The target was a BrnT family toxin.

Target sequence: MNLIYNGFEWDKGNTDKSFLKHGVSCEEAEQIFGLDPFIFEDSKHSTLQEKRFIALGETISAKLLFIAFTLRKNLLRIISARPMSQKERTWHENQRKKESF

Starting nanobody (VHH), numbered sequentially along the chain: EVQLQASGGGFVQPGGSLRLSCAASGSGGFILYVGWFRQAPGKEREFVSAINVFLDGISYYADSVKGRFTISRDNSKNTVYLQMNSLRAEDTATYYCAPALSRSRVGEYDYWGQGTQVTVSS

Modelled complex:
């Protein structure tokens, strides 16, 4: 069983969804996972069959994104990507003041 | 839940090499980083190295091990490796691996498992 994941899963169901809804391209959404995002399990939306996660991160162009995602096989599937709310940006800024390793 | 088990320790002479393994098992978890930590008797646990196990495999090292240790991964085997070269007496410690959801949370996750002993003796 693969427990370490790499790569993204894109298909018709999610390729254009975030761009059409929020103006966030697939490329922008992928960027944050290489730029040290904050990640949480989303217990409200997780099930026993499929854990859901939230990533808060920054793109190369400094765009601040909220990304909901899940894991399928050995790939990360982005469910939705949108700009952070004001509350999320405030939280994100406060966490960046706390550096680790 | 994902569990990590460190192995591969042993006795080695100064200047020697060892390769540690961190095998992941369990179900239903997501990990973004795997970190190596070590603890010598009477000292606090210290960070050694970490790797992003998801996308890019970017690696991080404590200054004390930079250039001598190499962290790597084999996702098909659910395993992270720590190649330790040019070992010194001060590298003697119990080595632990631990998961994290983010770089800022490496070391905060209380899933330390059993460590593996590395002893470097002249």
């Amino acid at each position: 069983m693969n427990l370490i994941y790499n790569g993204f899963e894109w298909d018709k169901g999610n390729t254009d969804k975030s761009f059409l809804k929020h103006g966030v391209s697939c490329e922008e959404a992928e960027q944050i996972f290489g730029l040290d995002p904050f990640i949480f399990e989303d217990s409200k939306h997780s099930t026993l069959q499929e854990k859901r996660f939230i990533a808060l991160g920054e793109t190369i162009s400094a765009k601040l994104l909220f990304i909901a995602f899940t894991l399928r096989k050995n790939l990360l599937r982005i469910i939705s990507a949108r700009p952070m709310s004001q509350k999320e940006r405030t939280w994100h800024e406060n966490q960046r003041k706390k550096e680790s390793f | 839940e994902v569990q990590l088990q460190a192995s591969g320790g042993g006795f080695v002479q100064p200047g020697g090499s060892l390769r540690l393994s961190c095998a992941a098992s369990g179900s239903g978890g997501f990990i973004l980083y795997v970190g190596w930590f070590r603890q010598a008797p009477g000292k606090e646990r210290e960070f050694v190295s970490a790797i992003n196990v998801f996308l890019d495999g970017i690696s991080y090292y404590a200054d004390s091990v930079k250039g001598r240790f190499t962290i790597s991964r084999d996702n098909s085997k659910n395993t992270v490796y720590l190649q330790m070269n040019s070992l010194r007496a001060e590298d003697t410690a119990t080595y632990y691996c631990a998961p994290a959801l983010s770089r800022s949370r490496v070391g905060e996750y209380d899933y330390w498992g059993q460590g593996t002993q590395v002893t470097v003796s002249s």

Binding was never measured, and every structure and outcome described here came from a computational prediction.

## Round 1: S27F+V53F+V106Y

The first mutations placed an aromatic residue in each of the nanobody's three binding loops (CDRs). The starting design had no reliable pose, so the original residues had no assignable contacts. The variant ranked worse and was discarded. It also lacked a reliable pose, leaving the loss unexplained.

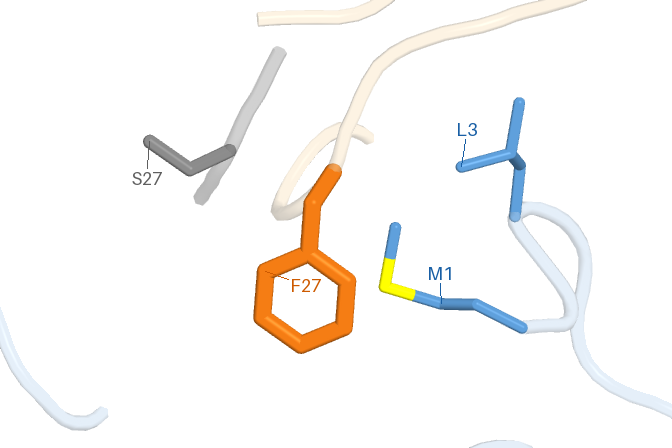
S27F near target M1 and L3, with the old side chain in gray, the new one in orange and target residues in blue. In every panel, a dashed line is a polar contact in that particular model; a bond that most other predictions lack is treated as absent in the text.

## Round 2: Y33W

In CDR1, Y33, whose contacts were likewise unknown, became tryptophan. The mutation was predicted to stabilize the complex, and the variant became the incumbent, the design on which further mutations were made. W33 only grazed target G34 and L35. Its larger ring may have helped settle the loop, although such light contact hardly explains the gain.

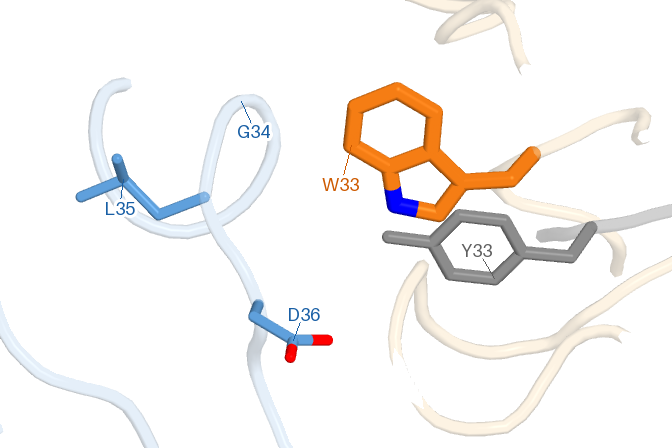
Y33W beside target G34, L35 and D36.

## Round 3: V53Y

V53 in CDR2, which rested against target I4, was changed to tyrosine. The result was expected to be a weaker binder and was dropped. It could no longer be placed with confidence, perhaps because the ring was too bulky for the space beside target I4.

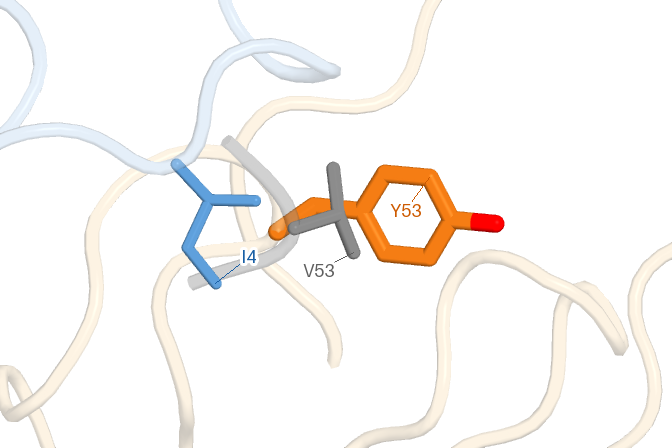
V53Y beside target I4.

## Round 4: I31V+L32N+S102D

In CDR1, I31 brushed target L3 and L32 lay against target F33 and P37, while S102 in CDR3 hydrogen-bonded to target D36. Mutating all three brought a large predicted loss. No dependable pose remained. Putting polar asparagine on a hydrophobic patch was a plausible cause, but this round could not separate the mutations.

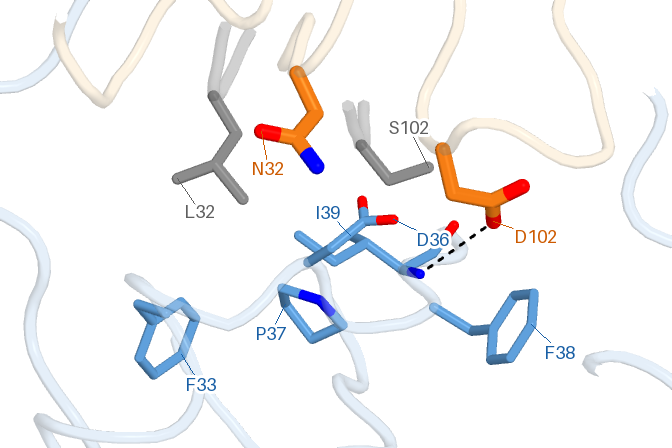
L32N and S102D with target F33, D36, P37, F38 and I39.

## Round 5: L32Y

Binder L32, in contact with target F33 and P37, was next replaced alone by tyrosine. The variant ranked far worse. Its placement became uncertain, suggesting that the patch suited a branched aliphatic side chain better than a long, rigid phenol.

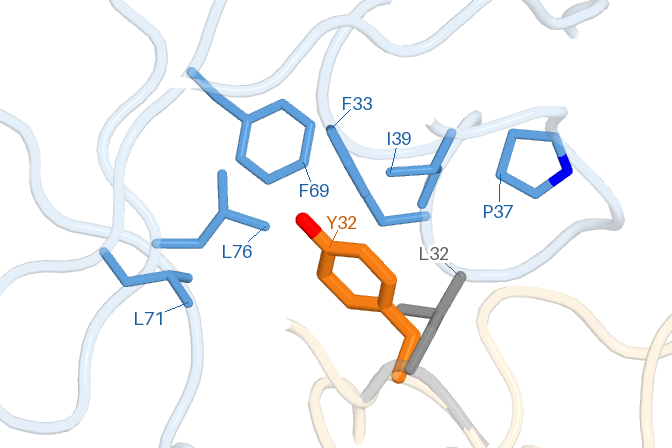
L32Y, laid onto the incumbent's pose, among target F33, P37, I39, F69, L71 and L76.

## Round 6: S102D

Binder S102, the hydrogen-bond partner of target D36, became aspartate with no accompanying change. This gave a predicted gain and was carried forward. D102 lay against target F38 and I39 and hydrogen-bonded to the I39 backbone, which may have anchored CDR3 to that strand. Binder G29 and F30 also picked up contacts with target Y5, and binder L32 with target I39, while framework N78 lost its hydrogen bond to the target I4 backbone. The loss in round 4 therefore probably involved I31V, L32N or both.

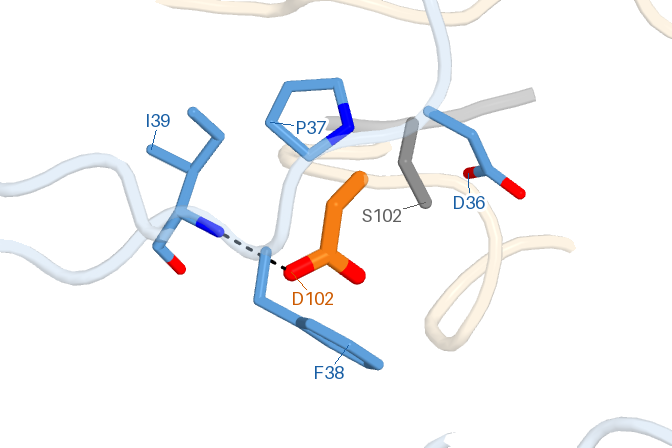
S102D with target D36, P37, F38 and I39.

## Round 7: G28L+I58V+L101M

Binder G28 barely reached target M1, I58 shared a main-chain hydrogen bond with target G34 and leaned on L35, and L101 packed against target I39. Their joint replacement was predicted to destabilize the complex severely. With no trustworthy pose to inspect, the loss could not be traced to any one mutation.

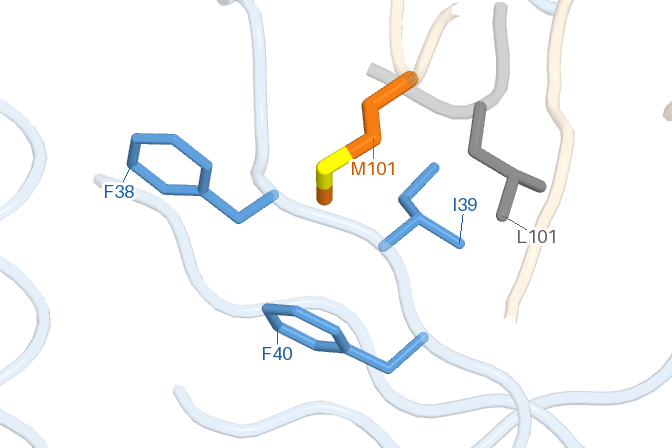
L101M near target F38, I39 and F40.

## Round 8: L55P+D56G+V106L

In CDR2, L55 packed against target F8 and D56 skimmed target G34, whereas V106 in CDR3 had no persistent partner. The triple mutant ranked better and became the incumbent. P55 lightly touched target Y5, G56 still skimmed G34, and L106 made no lasting contact. Target Y5 gained packing from binder V53 and lost its hydrogen bond to the binder G29 backbone. Proline and glycine often favor turns, so a reshaped CDR2 was a possible reason, though no mutation was isolated.

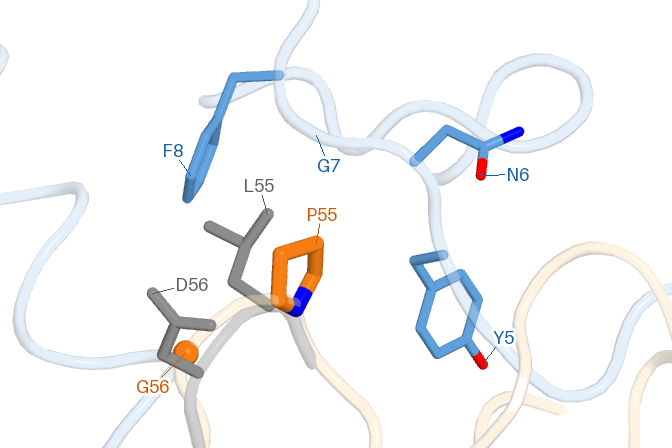
L55P and D56G with target Y5, N6, G7 and F8.

## Round 9: L32V+P55F+L101N

These mutations altered binder L32, which sat on target P37 and I39, P55, at the edge of target Y5, and L101, also on target I39. The variant was expected to be a much weaker binder. It had no credible pose. Removing both leucines from target I39 may have been costly, but the phenylalanine could equally have disturbed CDR2.

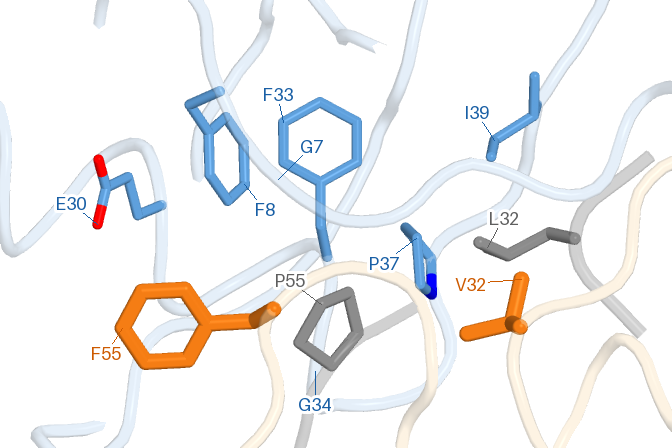
P55F and L32V with target G7, F8, E30, F33, G34, P37 and I39.

## Round 10: N52M

N52 in CDR2 hydrogen-bonded to the backbone of target F33 and L35 and packed against G34. Methionine in its place ranked far worse. M52 touched target G34 and D36 without those bonds, and other contacts shifted, with binder W33 leaving target D36 and binder V34 leaving target L3. The target backbone probably needed the polar amide as a partner.

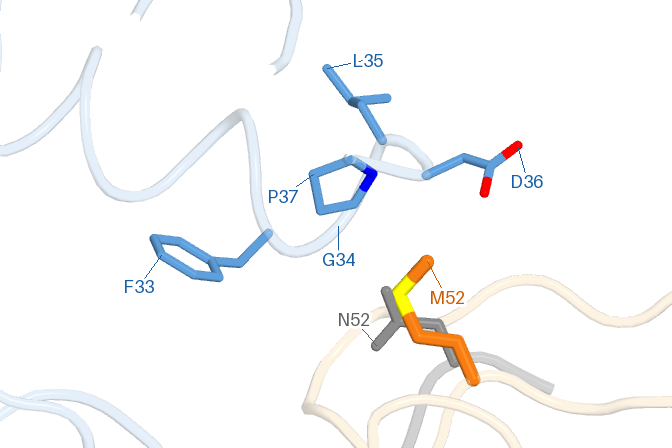
N52M beside target F33, G34, L35, D36 and P37.

## Round 11: I31W

Tryptophan replaced binder I31, which contacted target L3 through its side chain and target Y5 through a backbone hydrogen bond. The ranking was essentially unchanged, and the incumbent stayed. W31 kept the bond and packed against target M1 instead, apparently trading one hydrophobic contact for another.

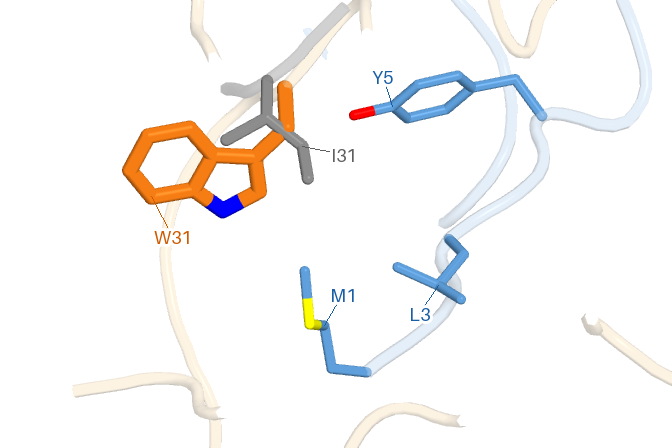
I31W with target M1, L3 and Y5.

## Round 12: G57L

G57 in CDR2, in marginal contact with target G34, became leucine. A predicted loss followed. L57 found no steady partner, and neighboring I58 lost its main-chain hydrogen bond with target G34. Glycine's conformational freedom may have allowed the loop to make that bond.

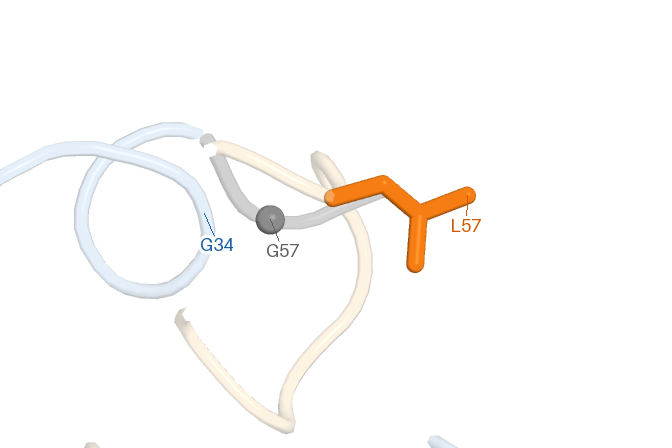
G57L near target G34.

## Round 13: S104P

S104 in CDR3, lying against target F38, was mutated to proline. The change was predicted to be neutral and was not retained. P104 made the same contact, suggesting that the serine hydroxyl mattered little.

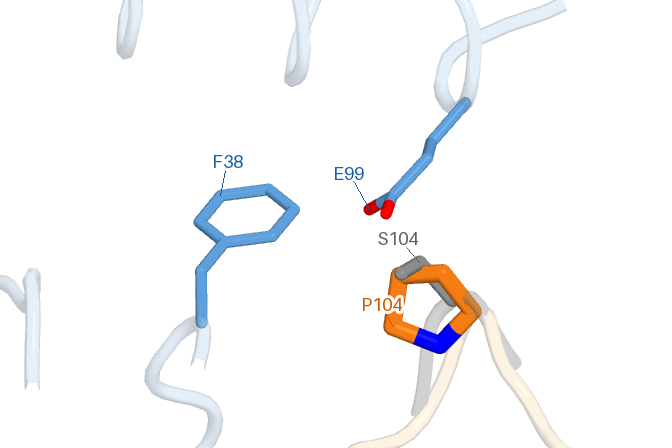
S104P with target F38 and E99.

## Round 14: N52F

Phenylalanine was substituted for binder N52, the partner of the target backbone at F33 and L35. It was predicted to destabilize the complex greatly, and no convincing pose emerged. Like methionine, phenylalanine cannot reproduce the amide's hydrogen bonds, which again pointed to their importance.

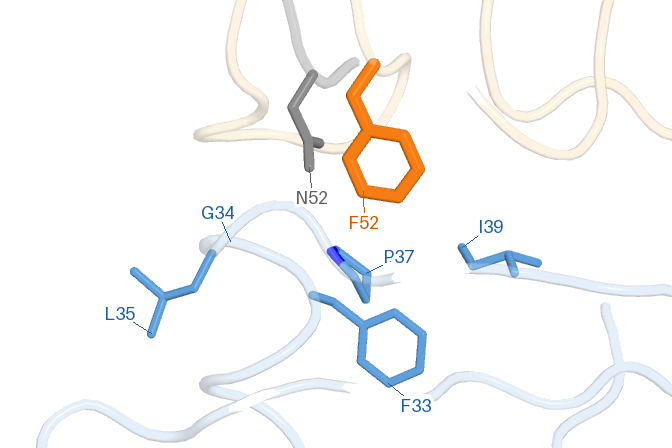
N52F among target F33, G34, L35, P37 and I39.

## Round 15: D102T

Binder D102, which contacted target F38 and I39 and hydrogen-bonded to the latter's backbone, became threonine. The variant ranked about level with the incumbent, which was kept. T102 preserved the bond and the F38 contact, so the bond probably mattered more than the charge. Changes elsewhere may have offset each other: binder Y60 gained target D36, for example, while binder I31 lost its bond to target Y5.

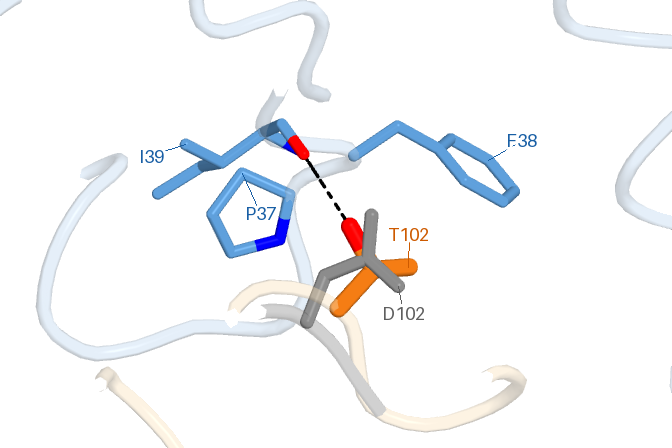
D102T with target P37, F38 and I39.

## Round 16: R105K

R105 in CDR3, also hydrogen-bonded to the target I39 backbone, was exchanged for lysine. Predicted binding was much the same, and arginine remained. K105 only brushed target I39, implying that this particular hydrogen bond was dispensable.

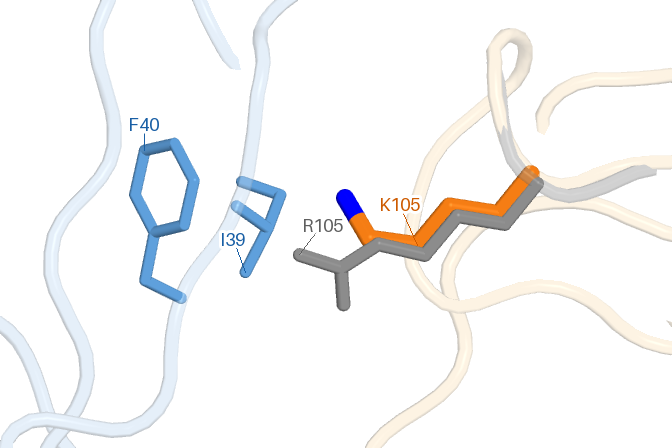
R105K beside target I39 and F40.

## Round 17: R103Q

R103 in CDR3 formed salt bridges with target D36 and E99, while lying near the similarly charged target R96. The glutamine variant was expected to be a weaker binder. Q103 packed against target D36 and F101, but was uncharged. Losing the salt bridges probably outweighed any relief from repulsion.

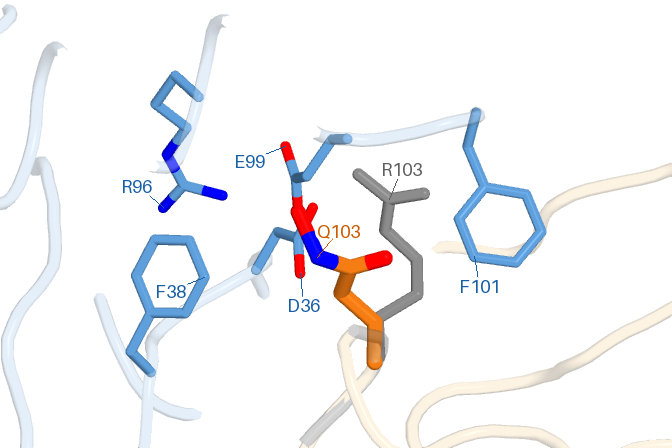
R103Q with target D36, F38, R96, E99 and F101.

## Round 18: V53H

Binder V53, which had rested on target Y5 since round 8, became histidine. The variant ranked worse. H53 reached both target I4 and Y5, but binder I31 lost its backbone hydrogen bond to Y5. As with tyrosine, a ring here may have crowded the target's N-terminal segment.

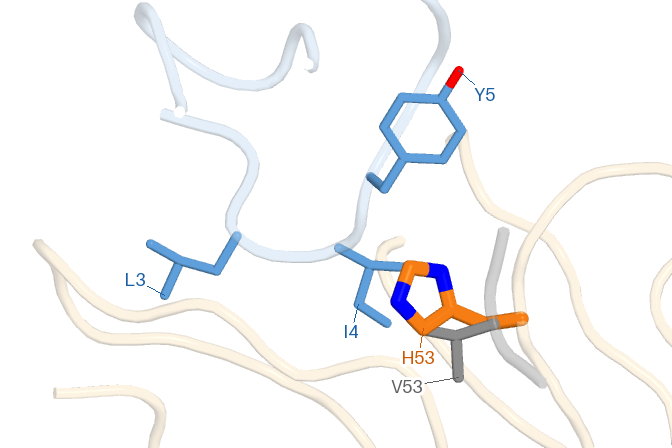
V53H beside target L3, I4 and Y5.

## Round 19: L32Y+W33L+V53L

Before mutation, binder L32 packed against target P37 and I39, W33 against target D36, and V53 against target Y5. The combination produced a large predicted loss. Y32 kept the same partners, but L33 had no stable contact and L53 only grazed target I4 and Y5. Binder N52 also lost its bond to target L35, while binder F54 and D102 lost packing against target F8 and I39, respectively. Round 5 made L32Y a likely contributor, though its share was unresolved.

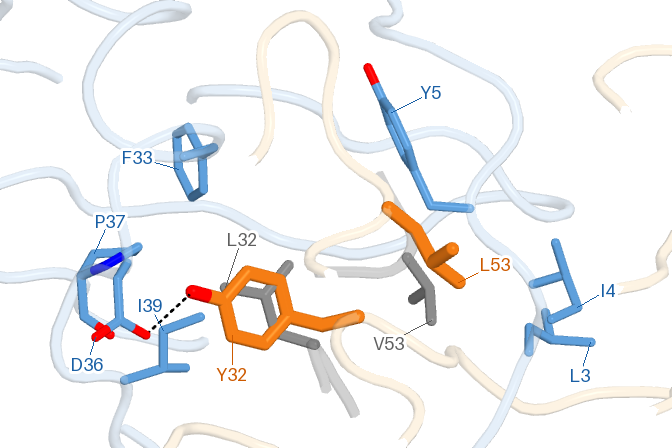
L32Y and V53L with target L3, I4, Y5, F33, D36, P37 and I39.

## The final design

The best design was the incumbent from round 8, carrying Y33W+L55P+D56G+S102D+V106L. It ranked far better than the starting nanobody and had a confidently predicted interface.

Final sequence: EVQLQASGGGFVQPGGSLRLSCAASGSGGFILWVGWFRQAPGKEREFVSAINVFPGGISYYADSVKGRFTISRDNSKNTVYLQMNSLRAEDTATYYCAPALDRSRLGEYDYWGQGTQVTVSS

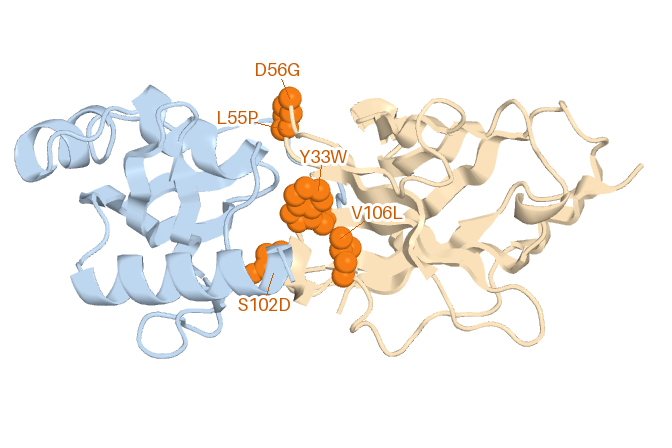
The final complex, with the target in pale blue, the binder in pale orange and side chains that differ from the start as orange spheres.

The predictions favored a binder that covered the target's hydrophobic surface while hydrogen-bonding to its backbone. Binder F30 lay on target Y5, I39, F53 and F69, binder F54 on target Y5, F8, F33 and L76, and framework residues including N78 held the target's N-terminus, although none of these was varied. Among the tested binder positions, the preferences were leucine at 32 against target P37 and I39, tryptophan over tyrosine at 33, asparagine at 52 for the target backbone at F33 and L35, compact valine at 53 and glycine at 57. In CDR3, they were aspartate or threonine at 102 for the target I39 backbone, and arginine at 103 for target D36 and E99. Binder P55, G56 and L106 were supported only as a group, while positions 31, 104 and 105 each tolerated the substitution tested alone.

The changes to avoid, according to the predictions, were nonpolar replacements at binder position 52, tyrosine at 32, aromatic rings at 53, a bulky side chain at 57 and removal of the positive charge at 103.